Side-chain substitutions in a minibinder against a bacterial DUF433 protein

The target was a bacterial DUF433 domain-containing protein.

Target sequence: MNAEQTSIQQISTEYIAIDPDFCGGKPRIIGTIMPVATIAKMYLEMGESLEEIASEYNLSKAAVYAAMAYYYDHREEIDRHTAESAAFVEEMKRNSPPSPLESRLRAIRGE

Starting binder sequence: NIEEEEFELKKKINLKFLKLQRKRLEAKLSSSSSSSSSSSISKIKSAIDLLKEIYEKVEQESDEFELDLPIFIASQLIDRFN

All structures and changes in binding described here were computed, not measured.

The first variant changed binder Leu50 to Ala and Ile73 to Val, and it scored below the starting design. In the binder's second helix, Leu50 had touched target Leu101, Arg104, Leu105 and Ile108; alanine reached only Arg104. Val73, in the third helix, kept target Leu101 and Leu105 but traded Glu102 for Lys93. The smaller side chains probably covered this largely nonpolar surface less well. The starting design remained the parent sequence, the best so far and the basis for further variants.

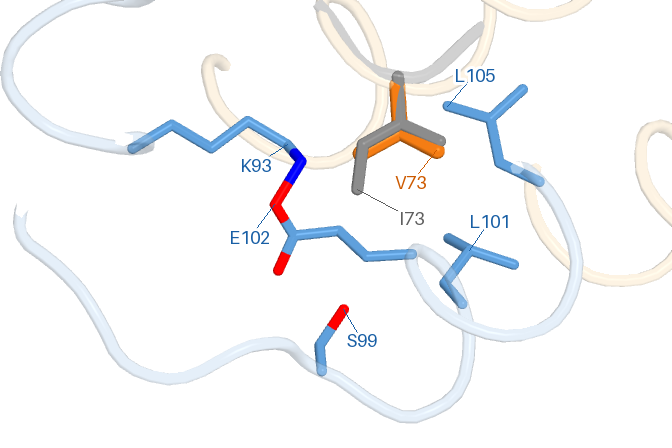
Binder Ile73 to Val near target Lys93, Leu101, Glu102 and Leu105, with the old side chain gray, the new one orange and target residues blue. The close-ups each come from a single predicted structure, whose polar contacts are dashed; the description keeps to bonds found in a majority of the models.

Leu9 to Glu with Phe65 to Val was strongly disfavored by the calculation, which could not place the binder reliably. Leu9, in the first helix, had rested against target Ile33, Met34 and Tyr57, and Phe65 against target Met92. Burying a carboxylate among nonpolar groups is costly, a plausible explanation, though the valine may have contributed.

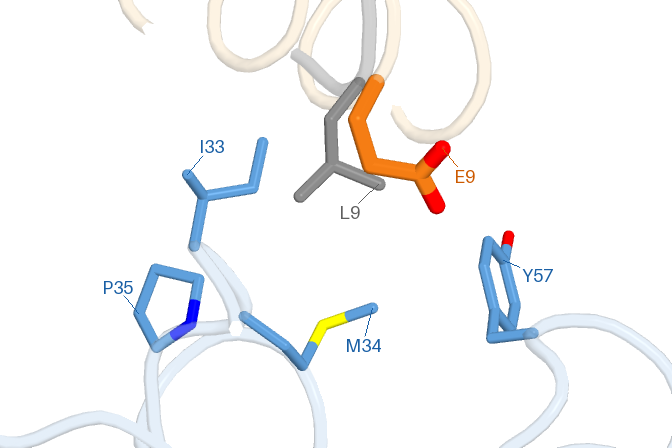
Leu9 to Glu, with the variant overlaid on the earlier design's pose, near target Ile33, Met34, Pro35 and Tyr57.

Changing Leu50 to Gln and Phe72 to Tyr was expected to hurt. Tyr72 gained a hydrogen bond to target Glu90 but lost the phenylalanine's contacts with Val89 and Lys93. The polar Gln50 retained only target Ile108, and binder Glu53 and Ile73 lost touch with target Leu101. The new hydrogen bond apparently could not offset the lost packing.

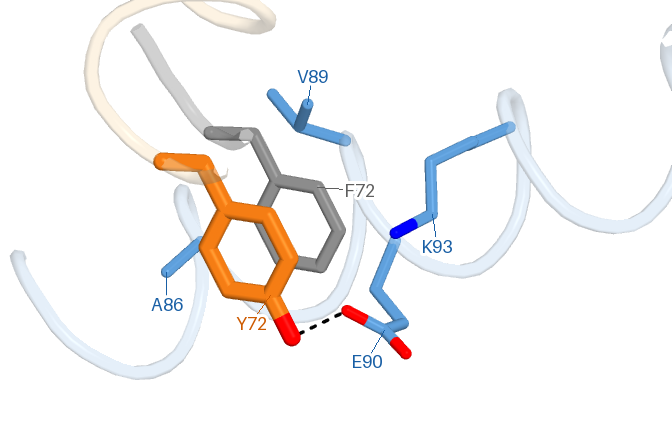
Phe72 to Tyr beside target Ala86, Val89, Glu90 and Lys93.

A variant combining Ile2 to Gln, Arg24 to Met and Glu53 to Lys scored below the parent sequence. The binder adopted a different pose, with residue 2 leaving target Phe22 and Ile33 to hydrogen-bond with the backbone of Ile108. Arg24's hydrogen bond to the target Glu45 backbone disappeared, as did Glu53's salt bridge to target Arg104, and neither replacement found a stable partner. Lysine may have been repelled by that arginine, but the rearrangement obscured individual effects.

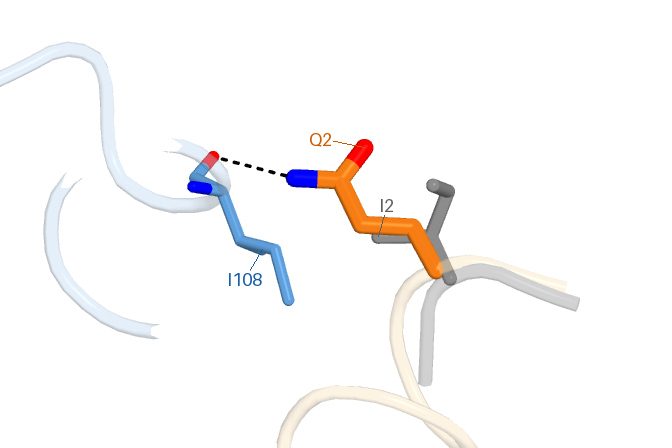
Ile2 to Gln near target Ile108, with the old binder overlaid on the new pose.

Phe17 to Leu left predicted binding about the same and was not kept. This first-helix residue lost target Lys41 but still touched Met46, suggesting that an aliphatic side chain could stand in for the ring.

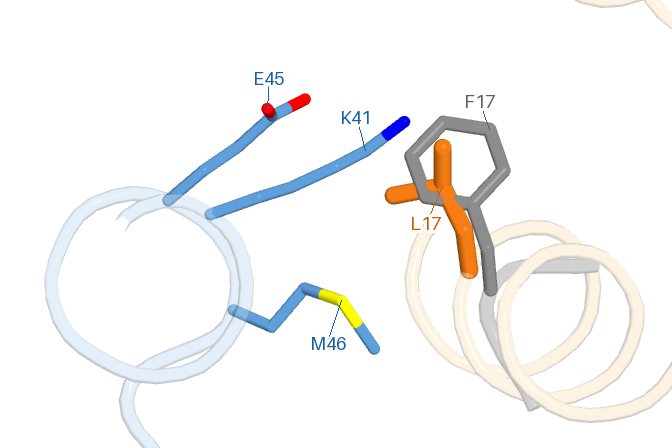
Phe17 to Leu beside target Lys41, Glu45 and Met46.

Together, Lys12 to Ala, Ala47 to Ser and Leu50 to Ile scored far below the parent sequence and gave no dependable binding pose. Lys12 had formed a salt bridge with target Glu56 and leaned on Tyr57, while Ala47 and Leu50 had both met target Ile108. Losing the charge pair may have mattered, but a new hydroxyl and altered branching beside a nonpolar surface were also suspects.

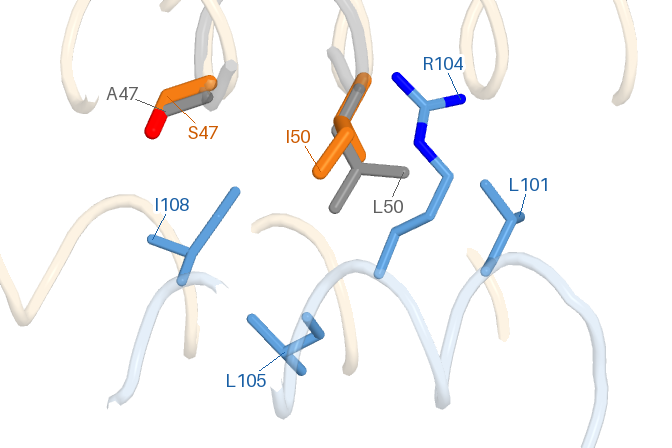
Leu50 to Ile and Ala47 to Ser facing target Leu101, Arg104, Leu105 and Ile108.

The calculation strongly disfavored Ile2 to Phe with Lys16 to Tyr, leaving the binder's position uncertain. Lys16 had bridged to target Glu48 and Glu56, hydrogen-bonded to Tyr57 and touched Met46. Neutral tyrosine cannot form those salt bridges, a likely cost, although the larger ring at binder position 2 might also have fitted poorly.

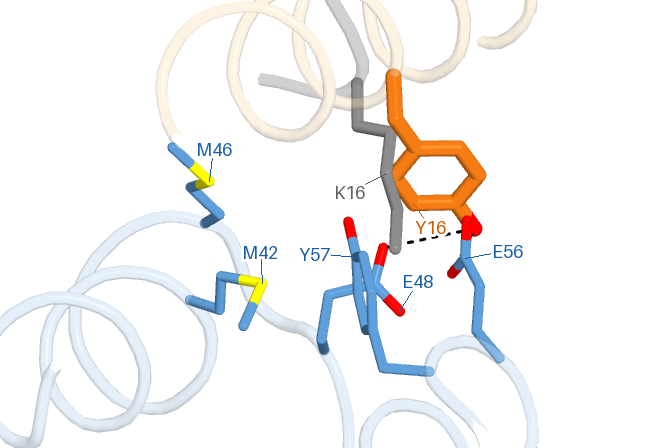
Lys16 to Tyr among target Met42, Met46, Glu48, Glu56 and Tyr57.

Glu6 to Asp, Ile13 to Ala and Gln76 to Lys were jointly expected to hurt greatly, and no convincing complex emerged. Glu6 had touched target Cys23 and Ile33, Ile13 had met Thr38 and Met42, and Gln76 had lain against Leu105. Alanine may have left a hollow under the first helix, but its effect could not be separated from the others.

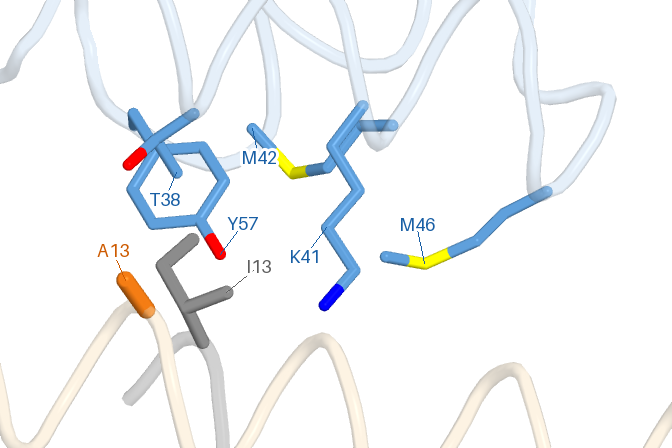
Ile13 to Ala near target Thr38, Lys41, Met42, Met46 and Tyr57.

With Glu5 to Val and Leu20 to Trp, the binder scored far below the parent sequence and could not be positioned with any certainty. Glu5 had only grazed target Ile33, whereas Leu20 had sat against target Met46. Crowding by the bulky indole was one possible cause.

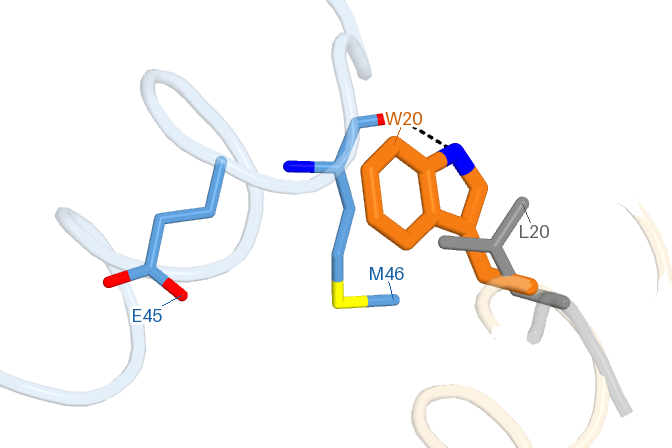
Leu20 to Trp beside target Glu45 and Met46.

The combination of Glu5 to His, Lys43 to Gln and Ala47 to Phe was disfavored. His5 remained peripheral, Gln43 gained a hydrogen bond to the target Ile108 backbone, and Phe47 touched Ile108 as alanine had. However, binder Gln76 and Leu77 lost target Leu105 and Ile108, respectively, and binder Arg80 came close to the like-charged target Arg109. The added ring may have displaced the neighboring helix.

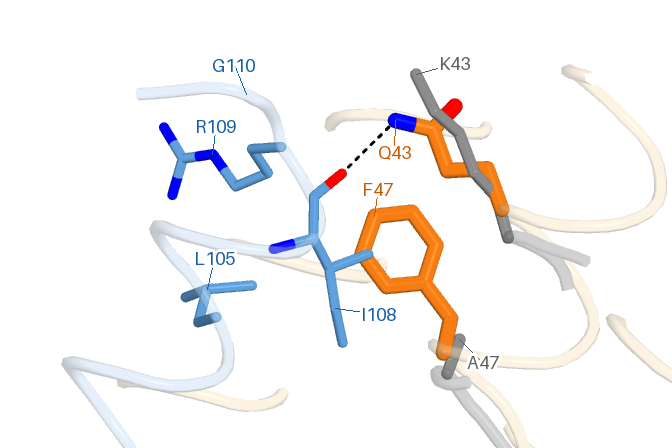
Ala47 to Phe and Lys43 to Gln near target Leu105, Ile108, Arg109 and Gly110.

Phe72 to Arg scored about level with the parent sequence and was set aside. Arginine kept target Val89 and Glu90, lost Lys93 and formed a salt bridge with Glu90, to which binder Gln76 also gained a hydrogen bond. The polar gains seemed to balance the loss of the ring.

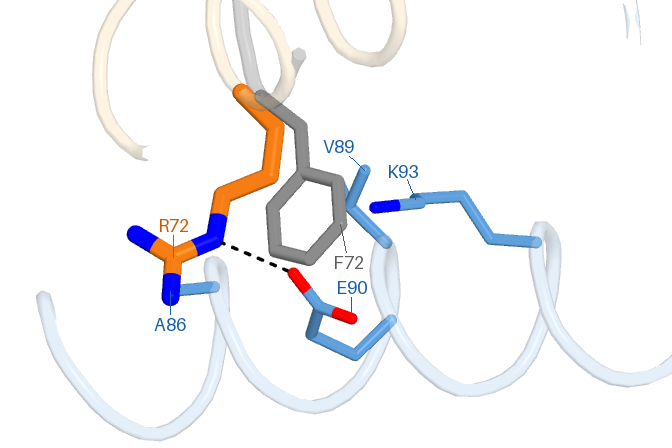
Phe72 to Arg beside target Ala86, Val89, Glu90 and Lys93.

Leu69 to Ile was favored by the calculation and gave a new parent sequence. In the third helix, leucine had touched target Lys93; isoleucine also reached Met92, while binder Phe65 lost that contact. The side chains are the same size, so the gain probably came from branching that better fitted the methionine and the lysine's hydrocarbon stem.

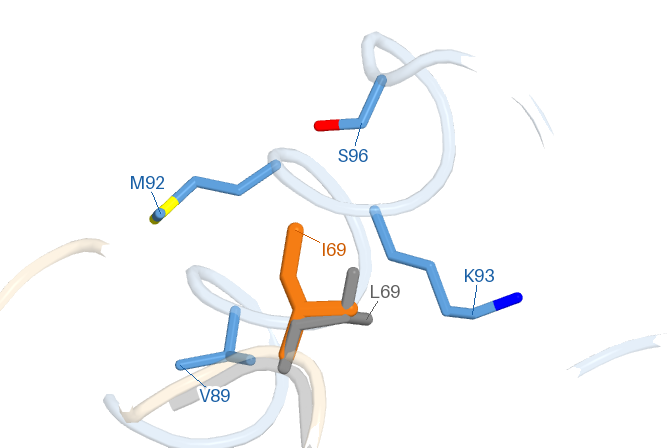
Leu69 to Ile near target Val89, Met92, Lys93 and Ser96.

Gln76 to Trp scored far below this new parent. Tryptophan kept target Leu105, reached Arg109 and Glu111, and added a backbone hydrogen bond with Arg109. Elsewhere, binder Phe65 regained target Met92, while Ile2 lost Ile33 and Ile73 lost Glu102. These contacts did not explain so large a drop.

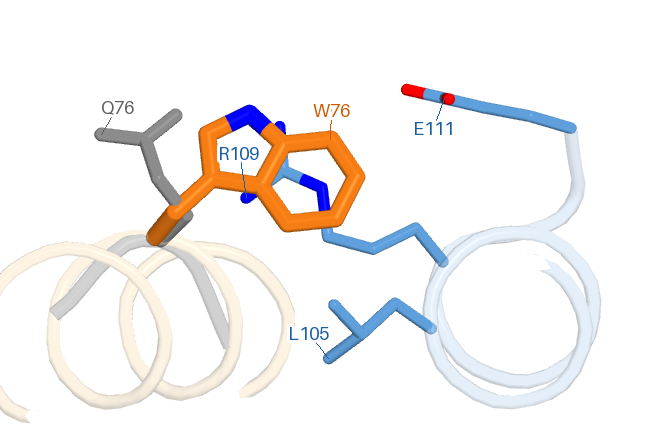
Gln76 to Trp beside target Leu105, Arg109 and Glu111.

Replacing Ile69 with Ala was expected to hurt, so isoleucine stayed. Alanine retained target Lys93 but no longer reached Met92. Like leucine, it lacked that contact and scored below isoleucine, supporting the inference that reaching Met92 from here was useful.

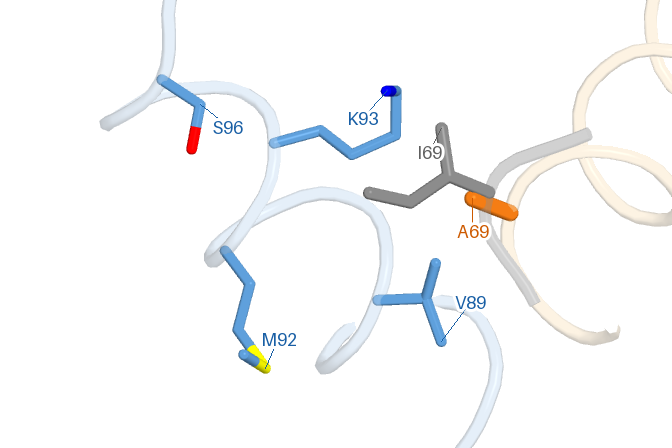
Ile69 to Ala near target Val89, Met92, Lys93 and Ser96.

Ser46 to Thr, Leu50 to Ile and Arg80 to Asn together made little predicted difference and were not retained. Thr46 and Asn80 preserved contacts with target Ile108 and Arg109, respectively. Ile50 held only target Arg104, and binder Ile73 lost Leu105. Thinner packing was thus tolerated here, suggesting that Ile50 alone had not caused the earlier collapse with Ala12 and Ser47.

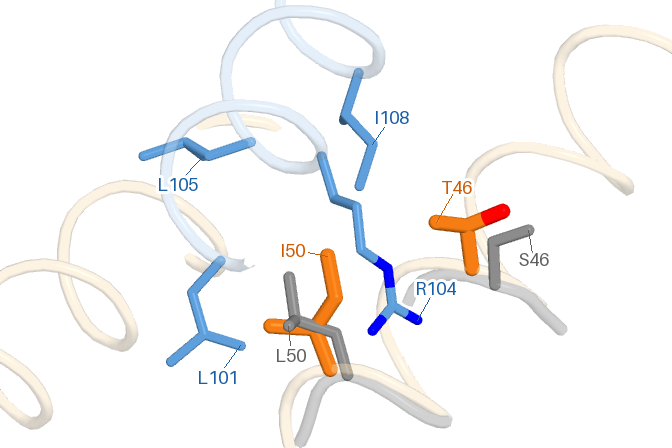
Leu50 to Ile and Ser46 to Thr facing target Leu101, Arg104, Leu105 and Ile108.

Ile13 to Trp was heavily disfavored, with no trustworthy placement of the binder. In the parent sequence, Ile13 nestled against target Thr38, Met42 and Tyr57. This lone substitution implied that the site had too little room for an indole.

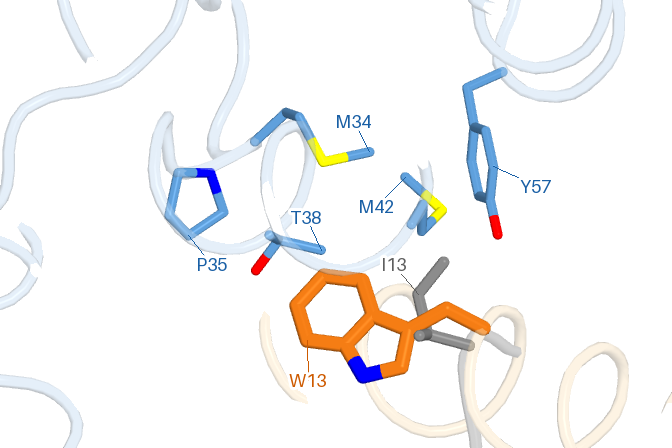
Ile13 to Trp among target Met34, Pro35, Thr38, Met42 and Tyr57.

The pair Ile2 to Asp and Glu53 to Asp scored above the parent sequence and was carried forward with Ile69. Asp2 still touched target Phe22 and Ile33, and Asp53 kept the salt bridge to target Arg104 while giving up Leu101. Aspartate often stabilizes the start of a helix, which might have helped at position 2, but the contacts offered no clear explanation.

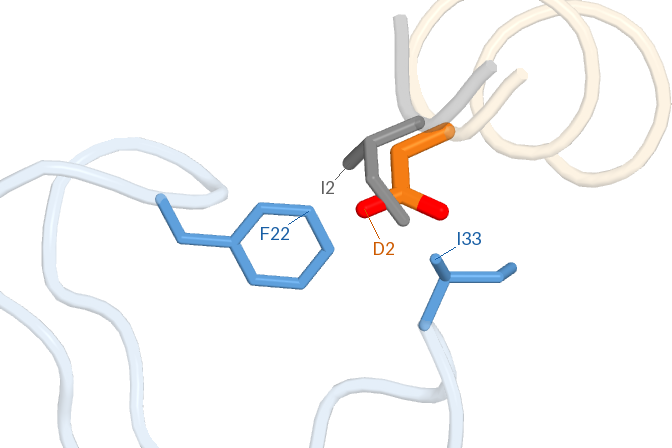
Ile2 to Asp beside target Phe22 and Ile33.

Ile13 to Val, Ser46 to Ala and Arg80 to Leu were expected to help, and all three entered the parent sequence. Val13 kept target Thr38 and Met42 but released Tyr57. Ala46 and Leu80 still met target Ile108 and Arg109, respectively, while binder Phe81 lost Ile108. Alanine suits both helices and nonpolar neighbors, and leucine removed a positive charge beside the target's arginine, though no substitution could be credited alone.

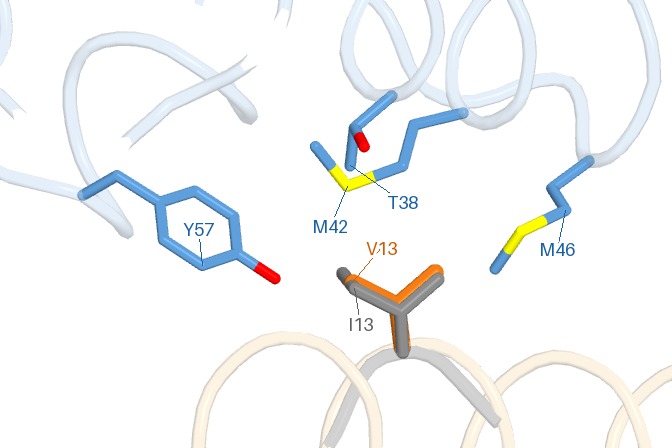
Ile13 to Val near target Thr38, Met42, Met46 and Tyr57.

This variant was the best overall and scored far above the starting design, with a confidently modelled interface. It carried Asp2, Val13, Ala46, Asp53, Ile69 and Leu80.

Final binder sequence: NDEEEEFELKKKVNLKFLKLQRKRLEAKLSSSSSSSSSSSISKIKAAIDLLKDIYEKVEQESDEFELDIPIFIASQLIDLFN

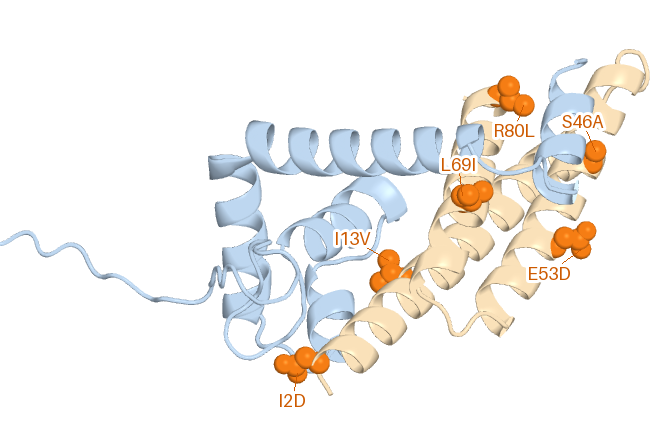
The whole final complex, with the target pale blue, the binder pale orange and side chains that differ from the start as orange spheres.

Along the binder's first helix, the predictions favored modest nonpolar side chains: Leu9 against target Ile33, Met34 and Tyr57, valine or isoleucine at 13 against Thr38 and Met42, and Leu20 with phenylalanine or leucine at 17 against Met46. They also favored keeping binder Lys12 and Lys16 opposite the acidic patch of target Glu56 and Glu48, although neither lysine was tested alone.

On the other two helices, the favored design covered target Leu101, Leu105 and Ile108 with Ala46, Leu50, Ile54, Ile73 and Leu77. It placed an acid at 53 opposite target Arg104 and an uncharged residue at 80 beside Arg109. The clearest single preference was isoleucine at 69, against target Met92 and Lys93, while position 72 accepted phenylalanine or arginine near target Glu90. The predictions argued against tryptophan at 13 or 76 and alanine at 69 and, less directly, against a charge at 9, extra bulk at 20 or 47, and small or polar residues at 50.